The target is an amino acid-binding protein from unclassified Actinomycetota, possibly a single domain of it: MATDLTIMIHDRPGAAADVADALGRSDVNIEGVCCTPSDGYGELHVVVADAARAREALHQAGIKVTDEREVLLLDVEDRPGVLADIARRVADAGVNLATLYLATSTRLVLGAEDLDGLRRAVS

The starting binder is a nanobody of 123 residues: QVQLVESGGGLAKPGGSLRLSCVATGTITDHNFKGWYRQAPGKDRELVAEITAGGIPLYADSVKGRFTISRDDAKNAVYLQMSDLKSEDTAVYYCNIVDFTPRGGRAEFYRYWGQGTRVTVSS

The predicted pose of the binder on its target:
């Protein structure tokens, strides 16, 4: 299990770099990341192993965390069809994915309101 | 309902200073950005400055080095200290708040506008 942190940033050059710098200076590894533009702002998601340490590092840099979610980091093969198979299993279990993106080291970030059902669907 | 009340506008001479204030009433989260936009006659509304929930400012190029944005979360307020005013700064200045609400793996946001306060810089 890992933690997905939601950070709202300006949609401007350097905003994501500032977040990454703050985490890196405190030796917090970013296990996965995605960013979605939203009406002039960036919704940045970063996956970390130690949420408390990440929050402290960000706070010291003046960066507030809007939300935190527990997520699965799932090791996957880097081959055609792997995501389709996993997404199908999750769907067949009746679990709605709240978040889905790639992490480092050929992993998926998976989040759902029904986290226990999600875990069962992919095991 | 969130309501924004601006004050501090008025007449200034070139090179002068004004301080705009905006106080929000109603319920907003701790995850909000506050800012100032302006609209000169015959022009589109433009961003002047915005400050993140954690206190990181963003300025339009035309005001960098002359204007300073700040926030006071205890008073639910945002301020714009305008210095070295120029005739080009003549506009109606609008307070803006973007409130980011956590919701199951993504943020929703709501945008609020004040009624505006007029700033006139005349030689």
């Amino acid at each position: 299990m890992a933690t997905d942190l939601t950070i709202m940033i300006h949609d401007r050059p350097g905003a994501a770099a500032d977040v990454a710098d703050a985490l890196g200076r405190s030796d917090v590894n970013i296990e996965g990341v995605c960013c979605t533009p939203s009406d002039g702002y960036g919704e940045l998601h970063v996956v970390v192993a130690d949420a408390a340490r990440a929050r402290e590092a960000l706070h010291q840099a003046g960066i507030k965390v809007t939300d935190e979610r527990e997520v699965l980091l799932l090791d996957v093969e880097d081959r055609p069809g792997v995501l389709a198979d996993i997404a199908r299993r999750v769907a067949d279990a009746g679990v709605n994915l709240a978040t889905l993106y790639l992490a480092t080291s050929t992993r998926l970030v998976l989040g759902a309101e029904d986290l226990d059902g999600l875990r069962r669907a992919v095991s | 309902q969130v309501q924004l009340v601006e004050s501090g506008g008025g007449l200034a001479k070139p090179g002068g200073s004004l301080r705009l204030s905006c106080v929000a009433t109603g319920t907003i989260t701790d995850h909000n950005f506050k800012g100032w936009y302006r609209q000169a006659p015959g022009k589109d509304r433009e961003l002047v400055a915005e400050i993140t929930a954690g206190g990181i400012p963003l300025y339009a190029d035309s005001v960098k080095g002359r204007f300073t944005i700040s926030r006071d979360d205890a008073k639910n307020a945002v301020y714009l200290q305008m210095s070295d005013l120029k005739s080009e700064d003549t506009a109606v200045y609008y307070c803006n708040i973007v409130d980011f609400t956590p919701r199951g793996g993504r943020a929703e946001f709501y945008r609020y506008w004040g009624q505006g306060t007029r700033v006139t810089v005349s030689s």

The site spans the target's strands, including Met8, His10, Tyr41, Glu43 and Thr66, and loop residues such as Asp39 and Lys64. All three of the nanobody's CDR loops reach it. Residues are numbered sequentially along each chain, not by an antibody scheme. No experimental measurements are involved: every structure and binding effect here is a computational prediction. Each candidate is compared with the template, the best design up to that point.

The first candidate carries p.Pro57Leu in CDR2 and ranks about level with the starting template. Both proline and leucine only graze the target's His10, so the larger hydrophobic side chain seems to have little to work with. Pro57 stays.

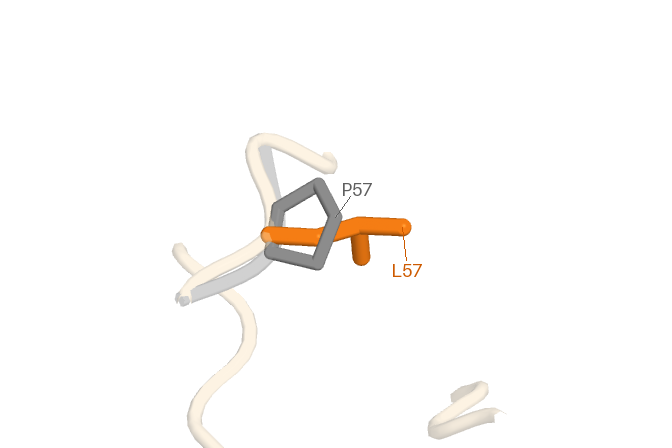
The p.Pro57Leu site, with the old side chain gray and the new one orange; target residues, blue in the close-ups, are too distant to appear here. Each close-up shows one of several predicted models, with close polar atoms joined by dashes; only those that persist from model to model count as bonds in the text.

Combining p.Glu50Met in CDR2 with p.Phe100Val in CDR3 makes predicted affinity fall sharply. In the template, Glu50 hydrogen-bonds to the target's His10 and Tyr41, while Phe100 lies against Met8 and Tyr41. The candidate has no reliable binding pose. Methionine is a poor substitute for a carboxylate and valine is much smaller than phenylalanine, so either could be responsible.

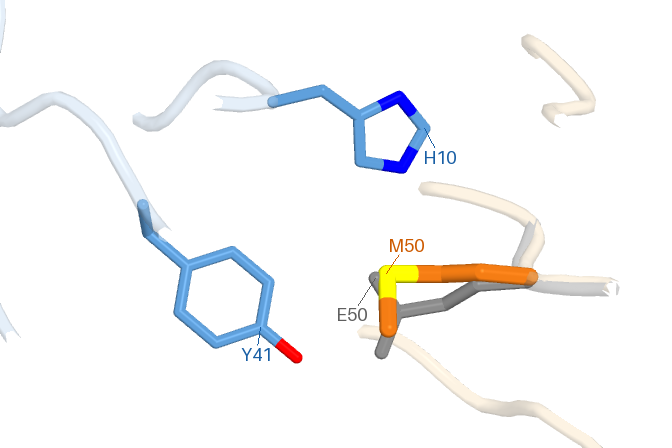
The p.Glu50Met mutation laid onto the template's pose, with target His10 and Tyr41.

With p.Ala107Ser in CDR3, the ranking hardly moves. Alanine brushes the target's Met8 and Glu43, and the serine candidate has a backbone hydrogen bond to Glu43. That bond brings no clear predicted gain, and the template is kept.

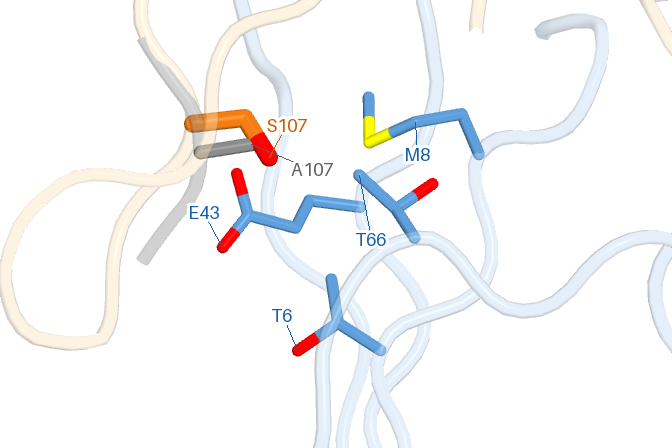
The p.Ala107Ser mutation beside target Thr6, Met8, Glu43 and Thr66.

A candidate pairing p.Glu50Val with p.Ala107Gly is expected to be a much weaker binder. Its position on the target cannot be modelled with confidence. Valine cannot make Glu50's hydrogen bonds to the target's His10 and Tyr41, and glycine may loosen CDR3. Suspicion falls on the loss of Glu50, shared with the earlier pair, though neither candidate isolates it.

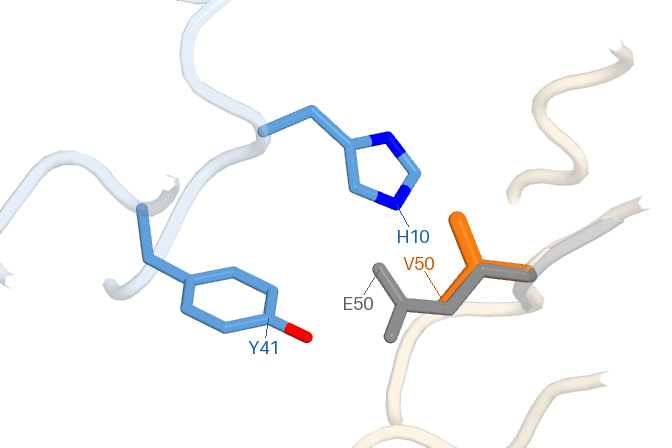
The p.Glu50Val mutation superimposed on the template's pose, with target His10 and Tyr41.

The CDR1 mutation p.Phe33Arg ranks far worse. The phenylalanine ring rests against the target's Met8, Ile9, His10 and Tyr41, whereas arginine yields no dependable pose. A flexible, charged side chain probably suits this largely nonpolar and aromatic patch poorly.

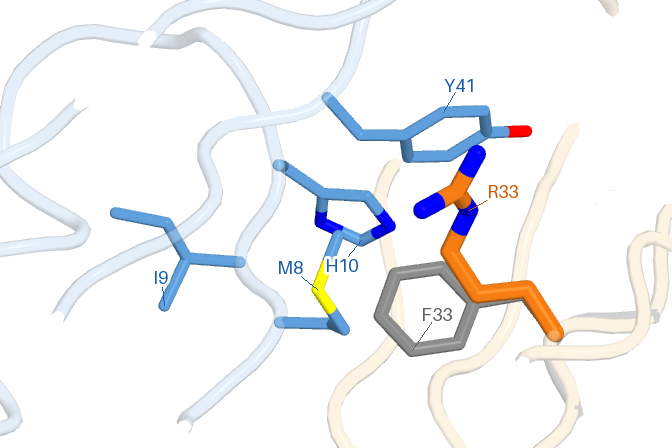
The p.Phe33Arg mutation laid onto the template's pose, with target Met8, Ile9, His10 and Tyr41.

Next comes p.Phe100Tyr, and predicted affinity falls steeply. Adding just a hydroxyl to the ring that contacts the target's Met8 and Tyr41 leaves the binding pose uncertain. The space may be too tight, or the hydroxyl may be buried without a partner.

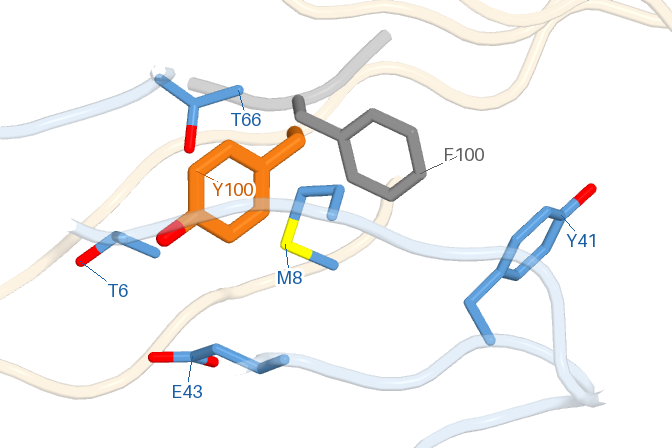
The p.Phe100Tyr mutation among target Thr6, Met8, Tyr41, Glu43 and Thr66.

For p.Arg106His in CDR3, predicted affinity rises. Arginine and histidine each make only glancing contact with the target's Glu43, so the contacts do not explain the gain. This candidate becomes the template.

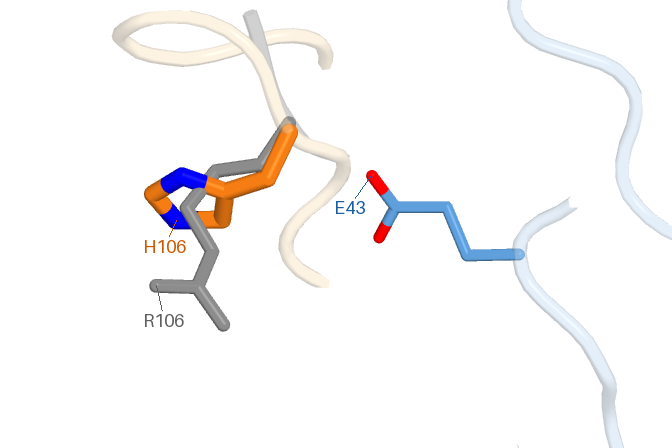
The p.Arg106His mutation near target Glu43.

The candidate with p.Val98Ile, also in CDR3, ranks worse. Both side chains sit against the target's Tyr41. Isoleucine's extra carbon finds no new partner and may crowd an already snug fit, so Val98 remains.

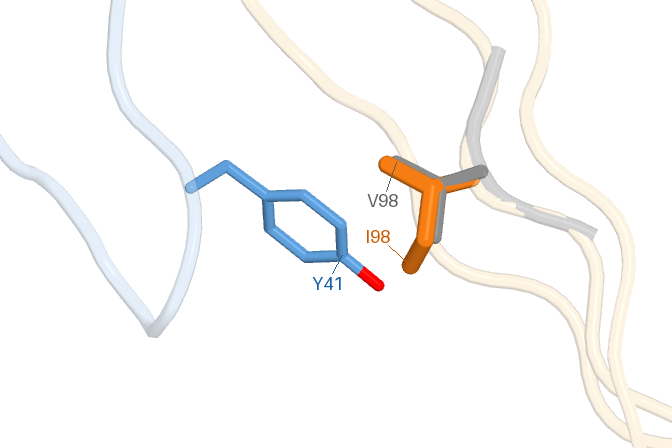
The p.Val98Ile mutation beside target Tyr41.

Introducing p.Ala53Thr in CDR2 leaves predicted affinity essentially unchanged. Threonine leans on the target's Lys64 just as alanine does, and its hydroxyl picks up no hydrogen bond. The mutation is not retained.

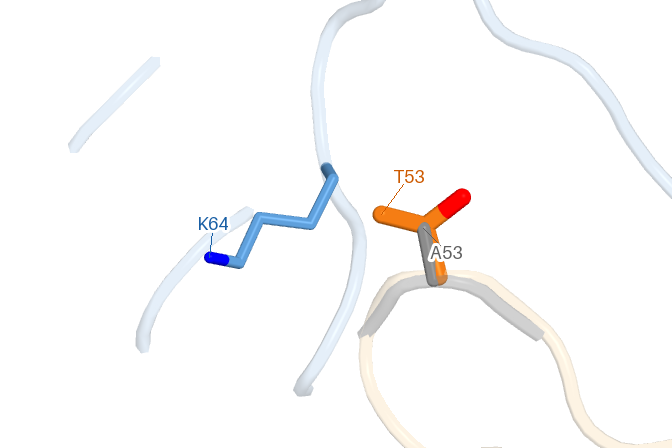
The p.Ala53Thr mutation beside target Lys64.

With p.Phe109Leu in CDR3, the nanobody is expected to be a stronger binder. Phenylalanine contacts the target's Asp39, while leucine reaches both Asp39 and Tyr41. The smaller, branched side chain may settle more easily into this corner. Leu109 joins His106 in the template.

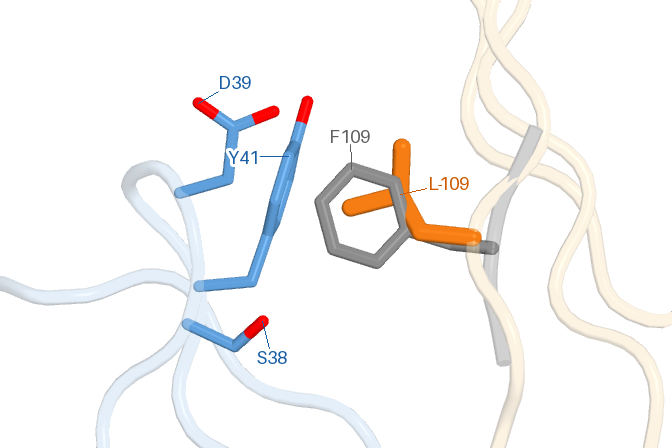
The p.Phe109Leu mutation with target Ser38, Asp39 and Tyr41.

Together, the CDR2 mutations p.Ile56Leu and p.Leu58Ile rank about the same as the template. Position 56 still meets the target's Gly62, and position 58 still meets His10 and Arg12. The binder's His31 gains a hydrogen bond to the backbone of target Thr66, with no evident net benefit. These positions appear tolerant of this exchange of isomers, and neither mutation is carried forward.

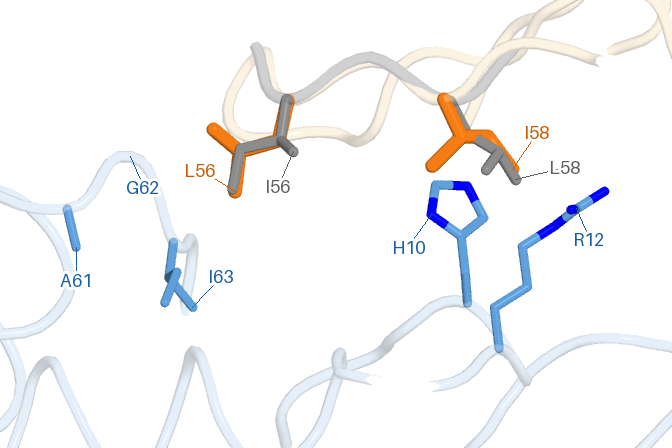
The p.Ile56Leu and p.Leu58Ile mutations with target His10, Arg12, Ala61, Gly62 and Ile63.

A large fall in predicted affinity follows p.Phe33Leu. The template's ring contacts the target's Met8, His10 and Tyr41, but the leucine candidate finds no convincing pose. Hydrophobicity alone seems insufficient here, and the reach or flat shape of the ring probably matters too.

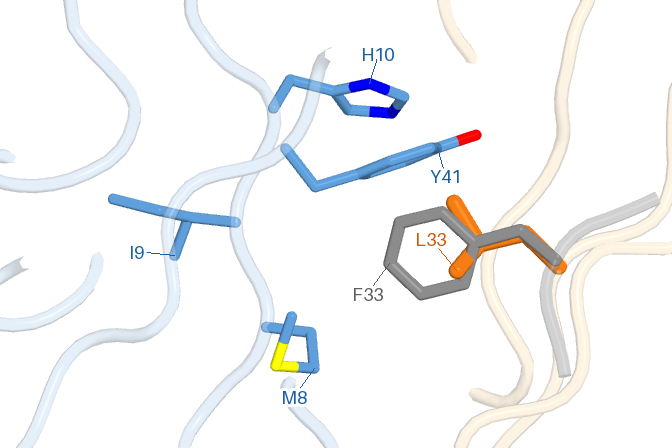
The p.Phe33Leu mutation facing target Met8, Ile9, His10 and Tyr41.

In CDR3, p.Pro102Asp ranks much worse. Proline nestles against the target's Thr66 and Asp67. Aspartate loses the Thr66 contact and brings its negative charge close to that of Asp67. Repulsion is a likely cause, perhaps compounded by losing proline's restraint on the loop.

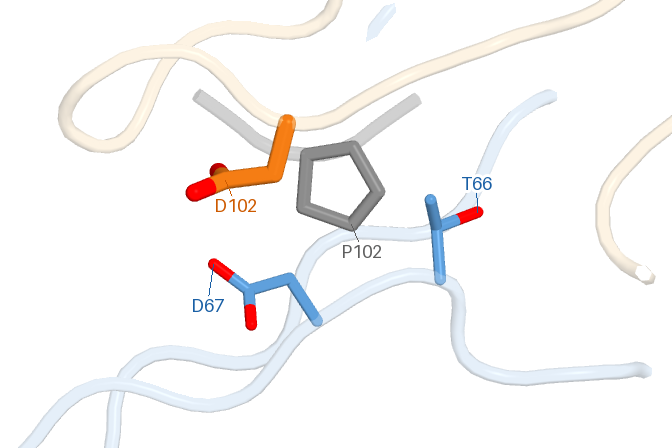
The p.Pro102Asp mutation beside target Thr66 and Asp67.

The mutation p.Leu109Lys makes no appreciable difference to predicted affinity. Lysine gives up leucine's packing against the target's Asp39 and Tyr41 and hydrogen-bonds to Ser38 instead. The trade appears even, suggesting that this position can use either kind of contact. The template keeps leucine.

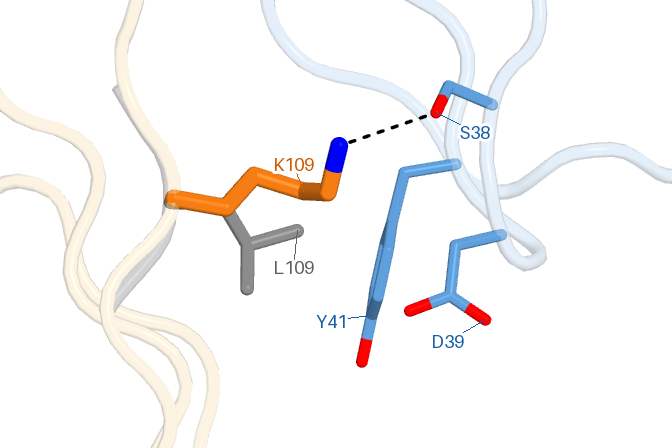
The p.Leu109Lys mutation with target Ser38, Asp39 and Tyr41.

The candidate bearing p.Phe33Met is expected to be a weaker binder. Methionine preserves the contacts with the target's Met8, His10 and Tyr41 and also touches Ile9. Its length may let it cover the patch better than leucine does, but a flexible chain probably cannot match the fit of a rigid ring.

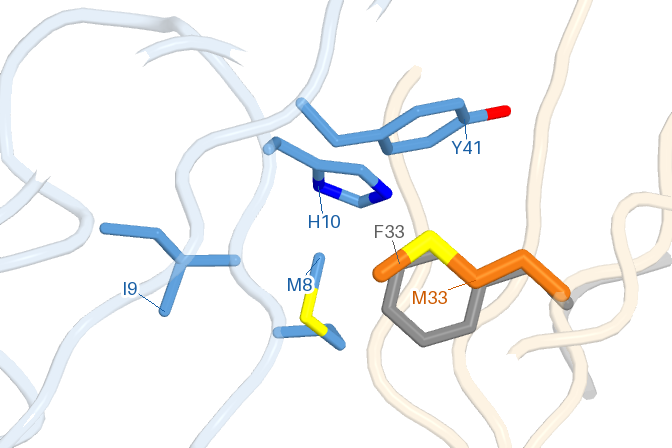
The p.Phe33Met mutation facing target Met8, Ile9, His10 and Tyr41.

When p.Phe33Tyr is combined with p.Gly104Arg in CDR3, predicted affinity falls. Tyrosine keeps the ring's contacts and adds a hydrogen bond to the backbone of target Met8. Position 104 only skims the target near Arg69 and Glu113, before and after. Burying a hydroxyl or losing glycine's flexibility could be costly, but the two effects cannot be separated.

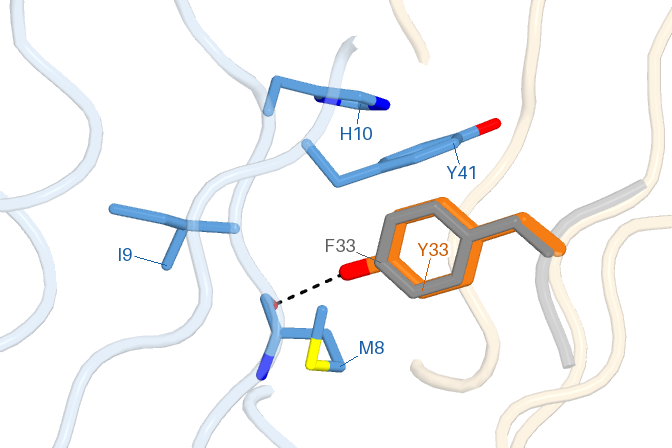
The p.Phe33Tyr mutation facing target Met8, Ile9, His10 and Tyr41.

With p.Phe100Leu, the candidate ranks far worse. Leucine holds on to the target's Met8 but loses Tyr41, and new contacts from the binder's His31, Thr52 and Ala107 do not compensate. Together with the tyrosine result, this suggests that position 100 needs an aromatic ring without a polar tip.

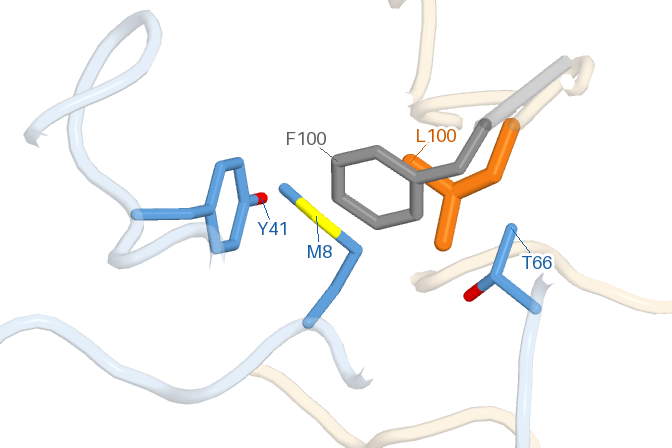
The p.Phe100Leu mutation with target Met8, Tyr41 and Thr66.

For the pair p.Ala53Asp and p.Ala107Ile, predicted affinity rises. Asp53 rests against the target's Lys64 as alanine does, with a complementary charge but no modelled salt bridge. Position 107 keeps a backbone hydrogen bond to Glu43, present by now in the template, while isoleucine adds packing against the target's Thr6, Met8, Glu43 and Thr66. Filling that space is a plausible source of the gain, although neither mutation is tested alone. Both are kept.

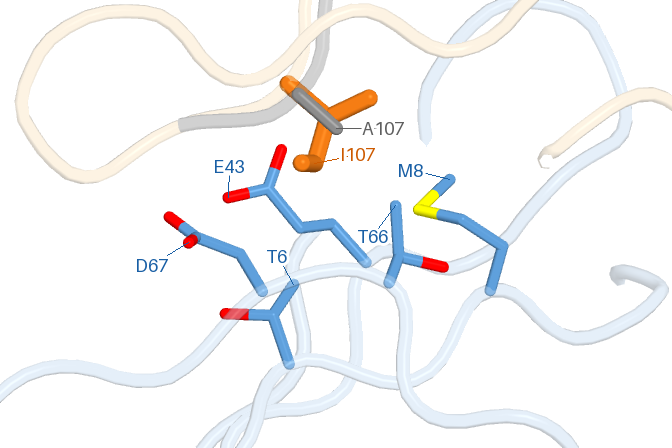
The p.Ala107Ile mutation among target Thr6, Met8, Glu43, Thr66 and Asp67.

This last candidate is the best overall. It carries p.Ala53Asp, p.Arg106His, p.Ala107Ile and p.Phe109Leu, ranks far better than the starting nanobody, and has a confidently predicted interface.

Its sequence is: QVQLVESGGGLAKPGGSLRLSCVATGTITDHNFKGWYRQAPGKDRELVAEITDGGIPLYADSVKGRFTISRDDAKNAVYLQMSDLKSEDTAVYYCNIVDFTPRGGHIELYRYWGQGTRVTVSS

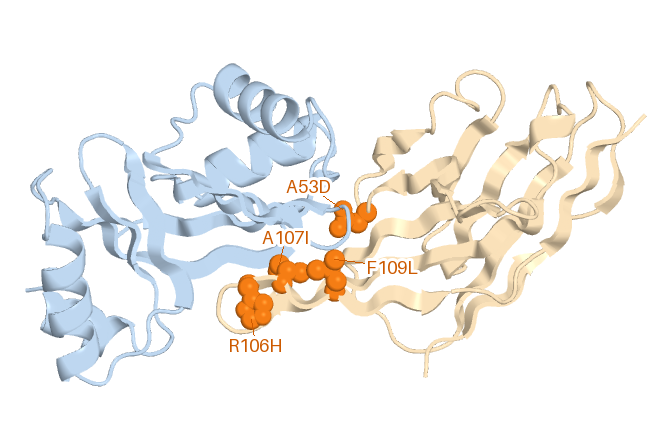
The final complex, with the target pale blue, the binder pale orange and the side chains that differ from the start shown as orange spheres.

Against this target, the predictions favor preserving a core around its Met8, His10 and Tyr41. On the binder, that means phenylalanine at positions 33 and 100, a compact valine at 98, and probably glutamate at 50 for its hydrogen bonds to target His10 and Tyr41. Pro102 suits the surface by the target's Asp67, and the final model also has a salt bridge from the binder's Arg111 to the target's Asp39.

The predicted gains lie around that core. Leucine is preferred to phenylalanine at binder position 109, where lysine does about as well as leucine. Histidine is preferred at 106, for reasons the contacts leave open. A larger hydrophobic side chain, isoleucine, is favored at 107 when paired with Asp53 beside the target's Lys64. The predictions argue against replacing either core phenylalanine, enlarging Val98 or placing a negative charge next to the target's Asp67, and they show that an added hydrogen bond need not improve a design.